# Editing a nanobody against a Terriglobia antitoxin protein

The target is the antitoxin Xre/MbcA/ParS-like toxin-binding domain-containing protein from Terriglobia.

Target sequence: MATTPSNREFETIPPGRFITLSVRAGEVFANHQKALGWLQTPNPSLSGRTPLEATATEEGFQEADEVLTRIEFGVLG

Starting nanobody binder, numbered sequentially: EVQLVESGGGVVQPGGSLRLSCVASRISFKLLVTAWYRQTPGNQRDWLATIIFESLILYADSVKGRFTVSRDNAKNTVYLQMNSLRPEDTALYYCRDLEDNYWGQGTLVTVSS

Modelled complex:
């Protein structure tokens, strides 16, 4: 599944999976450079995919979002 | 309560360049996830590009290589640099904040042959 919408398919584009994940990563890391780094770094918890690559499917998005959740709560507590 | 304002549209010859600007009406609104679209009469708005934070940028295939998005955080402004313009690029160009779904009113670009 493409990571970007086709320009022919959308009158308005709701936030897609990769945009949603990116915004959440920015919030979790509270640092845009760390978030951008995480988003683009291959991750063993994602079978070697980057978090952005994982968003190509709904399942991969859910996996990546779960990794962020673990990071968020582990950092807090 | 936030309005986005596009500027920089105008008339240009084929092969020319224009730079569009997008600013928010409130200085505290950061434009962290901003997209550019365009619309011709009678058609849907077409997505062109999205910039996320400082440097993650995605482009539609139709404009890849000709259009470039950038951000100036000091001015809280997102830009669309359009090069090698063609008559089919004639459209009303919009910026859109994807976090809170705010739209601008558009700036007209006309590429006349």
């Amino acid at each position: 599944m493409a990571t970007t919408p086709s320009n022919r398919e959308f009158e308005t584009i709701p936030p897609g999976r990769f945009i949603t994940l990116s915004v959440r990563a920015g919030e979790v890391f509270a640092n845009h450079q760390k978030a951008l780094g995480w988003l683009q770094t291959p991750n063993p918890s994602l079978s070697g995919r980057t978090p952005l690559e994982a968003t190509a499917t709904e399942e991969g998005f859910q996996e990546a979002d779960e990794v962020l959740t673990r990071i968020e709560f582990g950092v807090l507590g | 309560e936030v309005q986005l304002v596009e500027s920089g549209g105008g008339v240009v010859q084929p092969g020319g360049s224009l730079r569009l600007s997008c600013v928010a009406s409130r200085i505290s609104f950061k434009l962290l996830v901003t997209a550019w679209y365009r619309q011709t009469p009678g058609n849907q708005r077409d997505w062109l590009a999205t910039i996320i934070f400082e440097s993650l940028i995605l482009y539609a295939d139709s404009v890849k290589g000709r259009f470039t998005v950038s951000r100036d955080n000091a001015k809280n402004t997102v830009y669309l640099q359009m090069n090698s313009l063609r008559p089919e690029d004639t459209a009303l160009y919009y910026c859109r904040d994807l976090e809170d779904n705010y739209w601008g009113q558009g700036t007209l670009v006309t590429v006349s042959s």

All structures and binding outcomes here are computed predictions, untested by experiment.

## 1. F53D+L98K+E99S

The binder's Phe53 rests against target Ser22, Gly26, His32 and Leu36, while Leu98 meets target Ile19 and Glu99 grazes target Val23. Predicted affinity after these edits stands below that of the parent sequence, here the starting design. No reliable pose emerges. Replacing a packed ring with a carboxylate may be costly, though no edit is isolated.

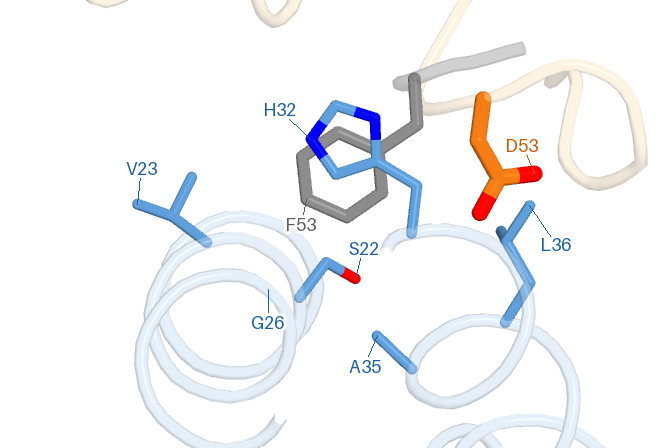
F53D overlaid on the parent pose near target His32 and Leu36, with the old side chain gray, the new orange and target residues blue. Only one of the repeated predictions is pictured each time, with dashes for its possible hydrogen bonds; the text counts only contacts that most of the models share.

## 2. I52M+S55Y

In the binder's CDR2 loop, Ile52 contacts target Phe18 and Ser22, and Ser55 brushes target Leu36. This pair is predicted to weaken the interaction. The binder's placement becomes uncertain, perhaps because the longer side chains crowd the target helices.

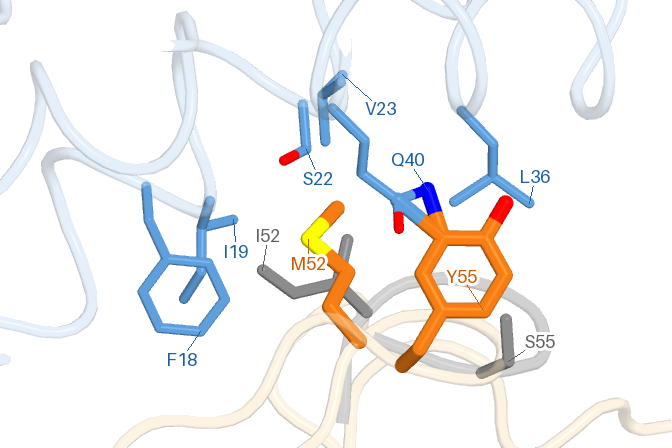
I52M+S55Y beside target Phe18, Ser22 and Leu36.

## 3. I52Y+L58E

Binder Ile52 and Leu58 both lean on target Phe18. The variant's modelled binding is weaker than that of the parent sequence, with no dependable pose. A bulky tyrosine and a charged glutamate plausibly disturb the nonpolar packing around that ring.

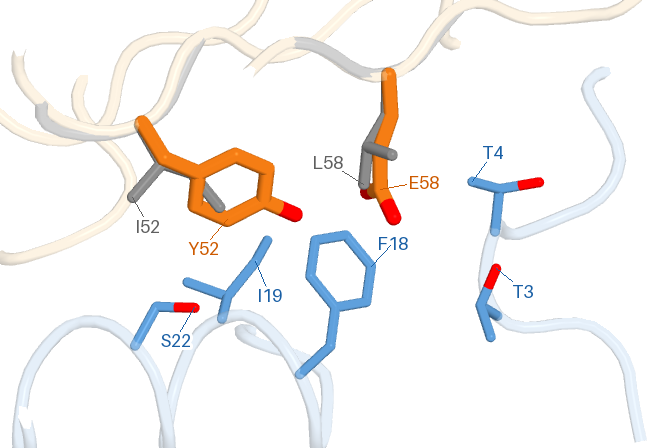
I52Y+L58E overlaid on the parent pose near target Phe18 and Ser22.

## 4. L56R+L58V+R96G

Binder Leu56 touches target Leu36 and Leu52, Leu58 meets target Phe18, and Arg96 lies against target Ile13. Computed affinity falls below that of the parent sequence, and the pose is unresolved. Placing charge among leucines while shortening two contacting side chains probably sacrifices packing.

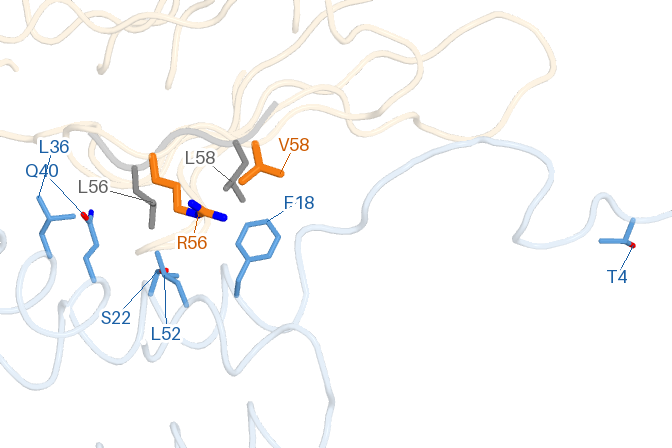
L56R+L58V beside target Phe18, Leu36 and Leu52.

## 5. V33I+L58F+N101D

Binder Val33 only grazes target Val23, Leu58 touches target Phe18, and Asn101 has no consistent partner. These edits are predicted to strengthen the interaction greatly, and the variant becomes the parent sequence.

In a shifted pose, Ile33 meets target Ile19, Ser22 and Val23, while Phe58 spans target Ser6, Phe10, Pro14 and Phe18. Binder Glu99 also settles against target Val23. The larger nonpolar side chains probably fill the interface better, although credit cannot be divided among the edits.

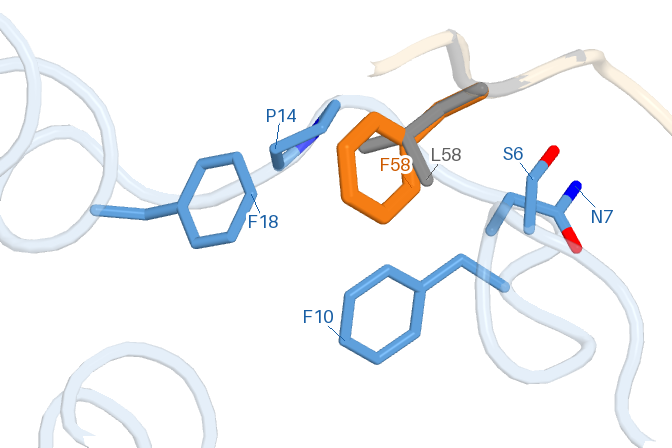
L58F near target Phe10, Pro14 and Phe18, with the old binder overlaid on the new pose.

## 6. I57T

Binder Ile57 makes no lasting contact with the target. This variant's predicted binding is about on par with that of the parent sequence, which is retained. Thr57 likewise has no steady partner, which may explain why added polarity is tolerated.

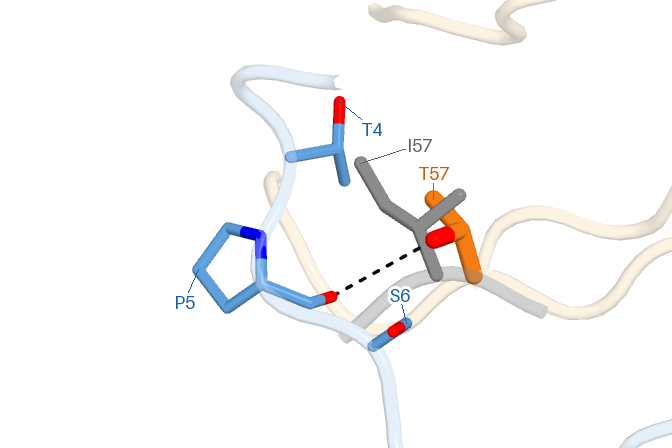
I57T beside target Thr4, Pro5 and Ser6.

## 7. F53I+L98Y

Binder Phe53 now rests on target His32 and Leu36, and Leu98 on target Ile19. Expected affinity after these edits stands far below that of the parent sequence. No convincing pose remains. Branched isoleucine may substitute poorly for a flat ring, or tyrosine may crowd its site.

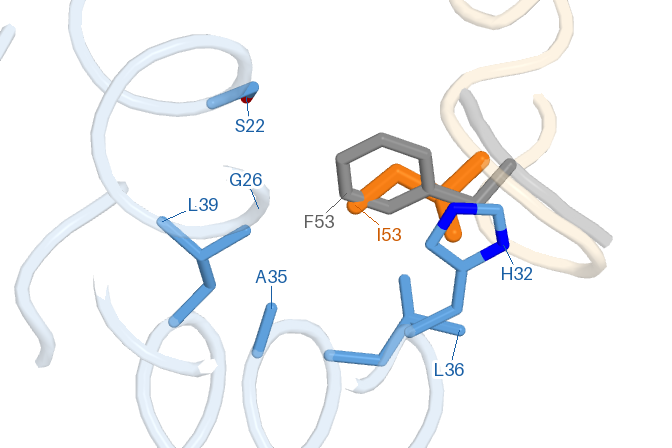
F53I overlaid on the parent pose near target His32 and Leu36.

## 8. F53L+L56Y+F58M

Binder Phe53 and Leu56 share target Leu36, while Leu56 and Phe58 share target Phe18. The combination is predicted to weaken the interaction sharply. Its geometry is uncertain, but the result suggests that hydrophobic side chains of different shapes are not interchangeable here.

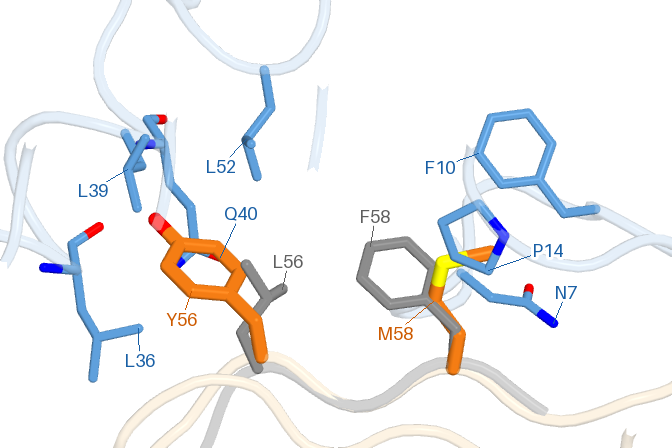
L56Y+F58M overlaid on the parent pose near target Phe10, Pro14 and Leu36.

## 9. L56Q

Binder Leu56 sits against target Phe18, Leu36 and Gln40. The variant's modelled binding is much weaker than that of the parent sequence, without a trustworthy pose. Glutamine is similar in size but polar, so this single edit points to a need for nonpolar packing.

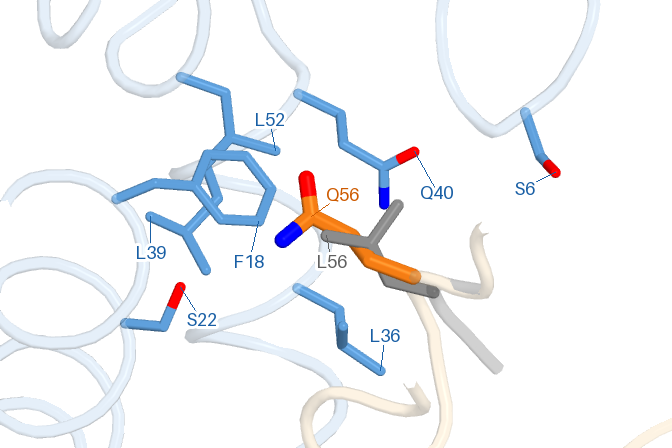
L56Q overlaid on the parent pose near target Phe18, Leu36 and Gln40.

## 10. I52V+L56I+F58Q

Binder Ile52, Leu56 and Phe58 all converge on target Phe18. Predicted affinity drops far below that of the parent sequence, and the binder cannot be placed reliably. Shortening one side chain, rebranching another and making the third polar probably loosens this cluster.

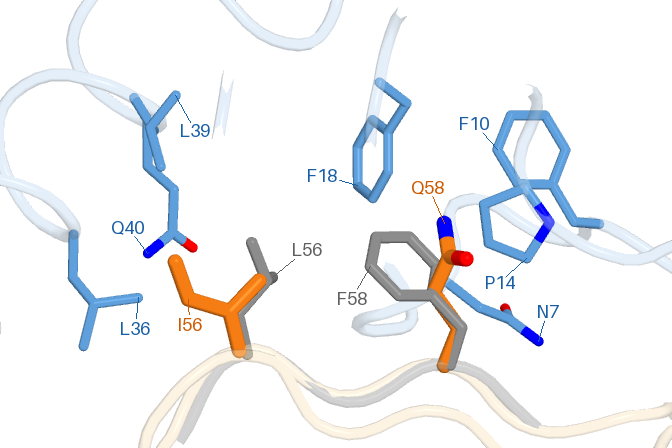
L56I+F58Q overlaid on the parent pose near target Phe10, Phe18 and Leu36.

## 11. F53M+E99Y

Binder Phe53 contacts target His32 and Leu36. Glu99 touches target Val23, close to the similarly charged target Glu27. The pair greatly weakens the computed interaction, leaving no clear pose. Any relief of repulsion appears outweighed by losing the ring at 53 or adding bulk at 99.

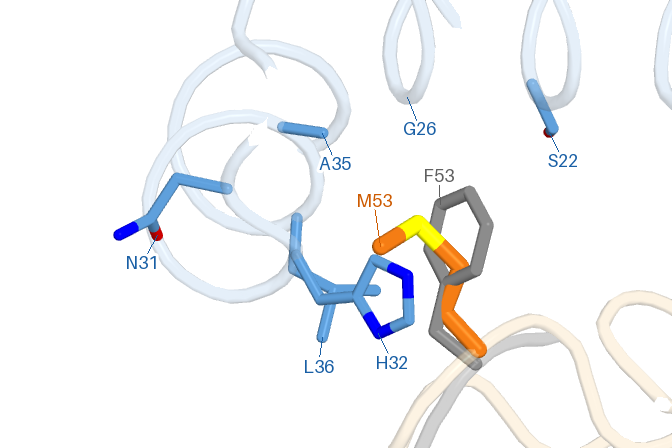
F53M overlaid on the parent pose near target His32 and Leu36.

## 12. E99V

Binder Glu99, beside target Val23 and Glu27, now changes alone. This variant's predicted binding is stronger than that of the parent sequence, and the edit is carried forward.

Val99 keeps the contact with target Val23. Elsewhere, binder Phe53 gains target Ser22 and binder Leu32 loses target His32. Valine probably helps by offering a compact nonpolar surface without the charge repulsion.

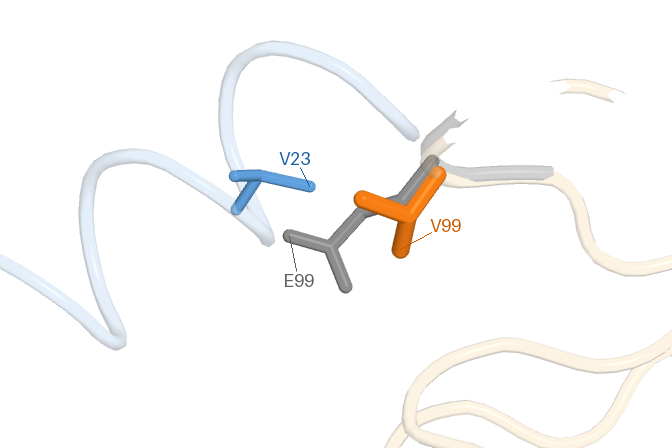
E99V beside target Val23.

## 13. I52N

Binder Ile52 lies against target Phe18. Modelled affinity after I52N stands far below that of the parent sequence. No credible pose is found, plausibly because a polar amide is costly to bury against an aromatic ring.

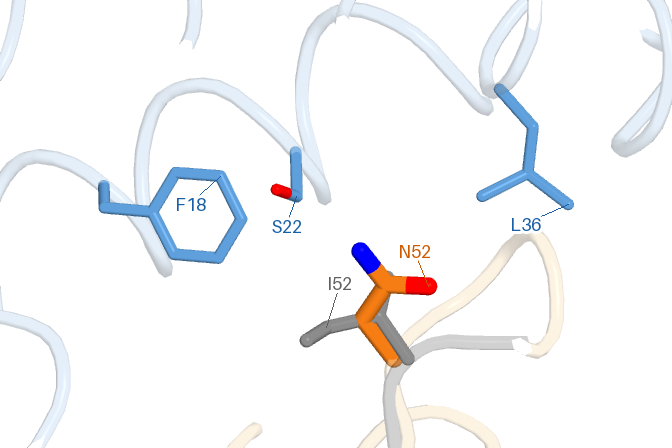
I52N overlaid on the parent pose near target Phe18, Ser22 and Leu36.

## 14. I33Y+F58M

In the current parent sequence, Ile33 touches target Ile19, and Phe58 touches target Pro14, Phe18 and Leu52. These edits are predicted to weaken the interaction greatly. The pose shifts, Tyr33 meets target Val23 instead, and Met58 retains only target Phe18. The reduced packing at 58 may contribute, despite new contacts from binder Ile52 and Leu56.

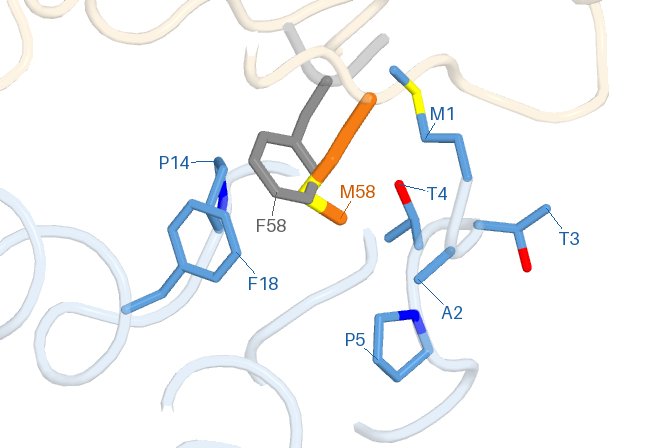
F58M beside target Pro14 and Phe18.

## 15. L56E+L98F+V99Y

Binder Leu56 contacts target Phe18, Leu36 and Gln40, while Leu98 and Val99 meet target Ile19 and Val23, respectively. The variant's expected binding is far weaker than that of the parent sequence, and its placement is unclear. Charge at 56 is a likely liability, consistent with L56Q, though both new rings may also fit poorly.

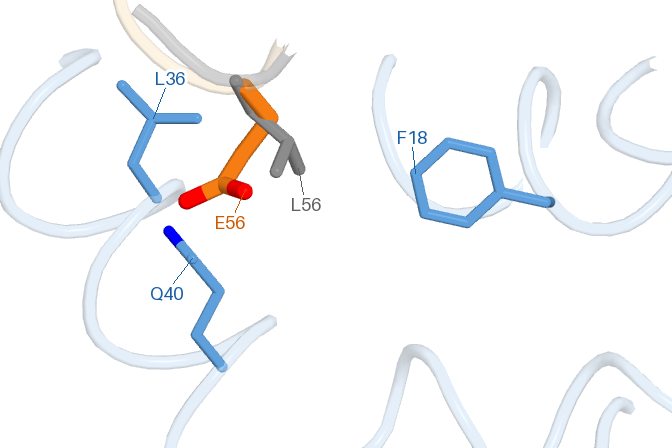
L56E overlaid on the parent pose near target Phe18, Leu36 and Gln40.

## 16. T50F+I52M+F53L

Binder Thr50 touches target Pro14, Ile52 meets target Phe18, and Phe53 covers target Ser22, Gly26, His32 and Leu36. Computed affinity stands below that of the parent sequence.

The binder adopts a different pose, with Phe50 on target Ile19 and Ser22, and both Met52 and Leu53 around target His32 and Leu36. Added bulk at 50 may force this less favorable arrangement.

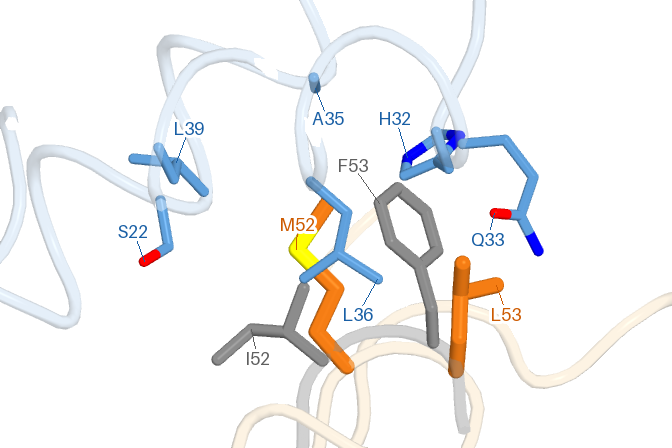
I52M+F53L near target His32 and Leu36, with the old binder overlaid on the new pose.

## 17. E54D

Binder Glu54 lightly brushes target Gln33 and Leu36. Shortening it is predicted to weaken the interaction. In a shifted pose, Asp54 hydrogen-bonds to target Gln33, and binder Asp61 no longer lies near the like-charged target Glu11. Both changes look favorable, so the contacts do not explain the result.

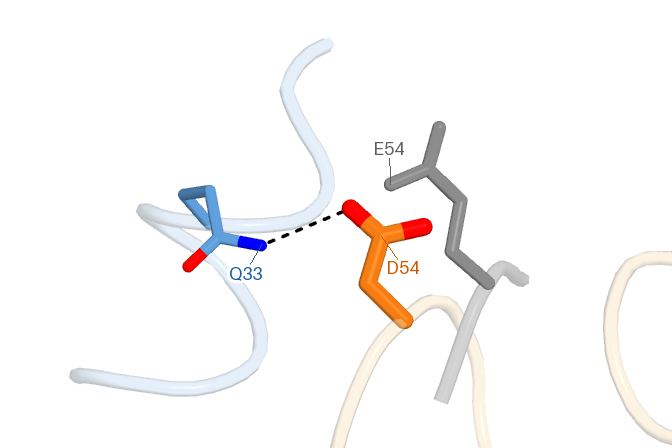
E54D beside target Gln33.

## 18. F29Y+L98D

Binder Phe29 has no steady target partner, while Leu98 rests on target Ile19. This variant's predicted binding is stronger than that of the parent sequence, and both edits are kept. Tyr29 still lacks a regular contact and Asp98 only skims target Ile19, leaving the gain unexplained.

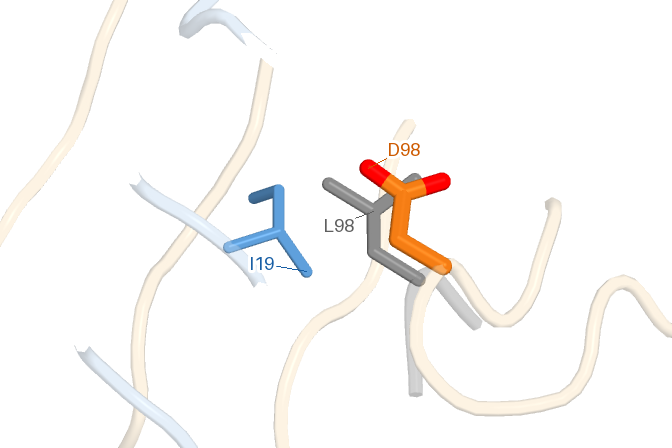
L98D beside target Ile19.

## What the predictions favor

The best design carries F29Y+V33I+L58F+L98D+E99V+N101D and is predicted to bind far better than the start.

Final sequence: EVQLVESGGGVVQPGGSLRLSCVASRISYKLLITAWYRQTPGNQRDWLATIIFESLIFYADSVKGRFTVSRDNAKNTVYLQMNSLRPEDTALYYCRDDVDDYWGQGTLVTVSS

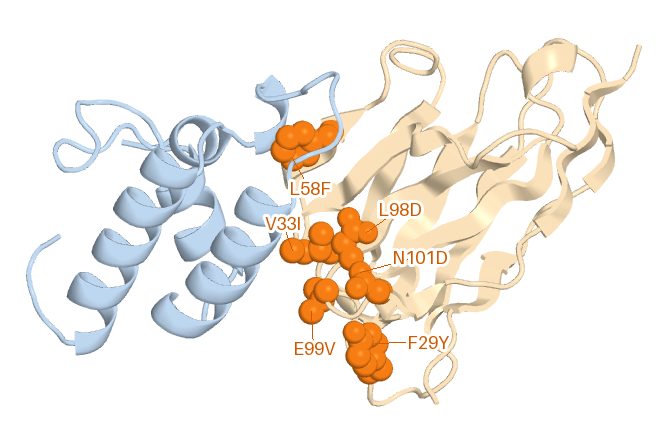
The final complex, with the target pale blue, the binder pale orange and side chains that differ from the start as orange spheres.

The predictions favor a closely fitted nonpolar CDR2. Binder Ile52, Leu56 and Phe58 gather around target Phe18, with the ring at 58 extending to target Phe10 and Pro14. Another ring, Phe53, covers target Ser22, His32 and Leu36. Aliphatic Ile33 and Val99 suit target Ile19 and Val23.

Around this core, binder Trp47 lies along the target loop from Glu11 to Pro14, and Thr50 adjoins target Pro14. Binder Glu54 hydrogen-bonds to target His32, Tyr59 pairs its backbone with that of target Phe10, and Lys64 forms a salt bridge with target Glu11.

Single edits argue against polar side chains at binder positions 52 and 56, a shorter acid at 54, and negative charge at 99. Replacing Phe53 or Phe58 is also disfavored, though only combined edits support this. Position 57 tolerates threonine, and position 98 need not be hydrophobic.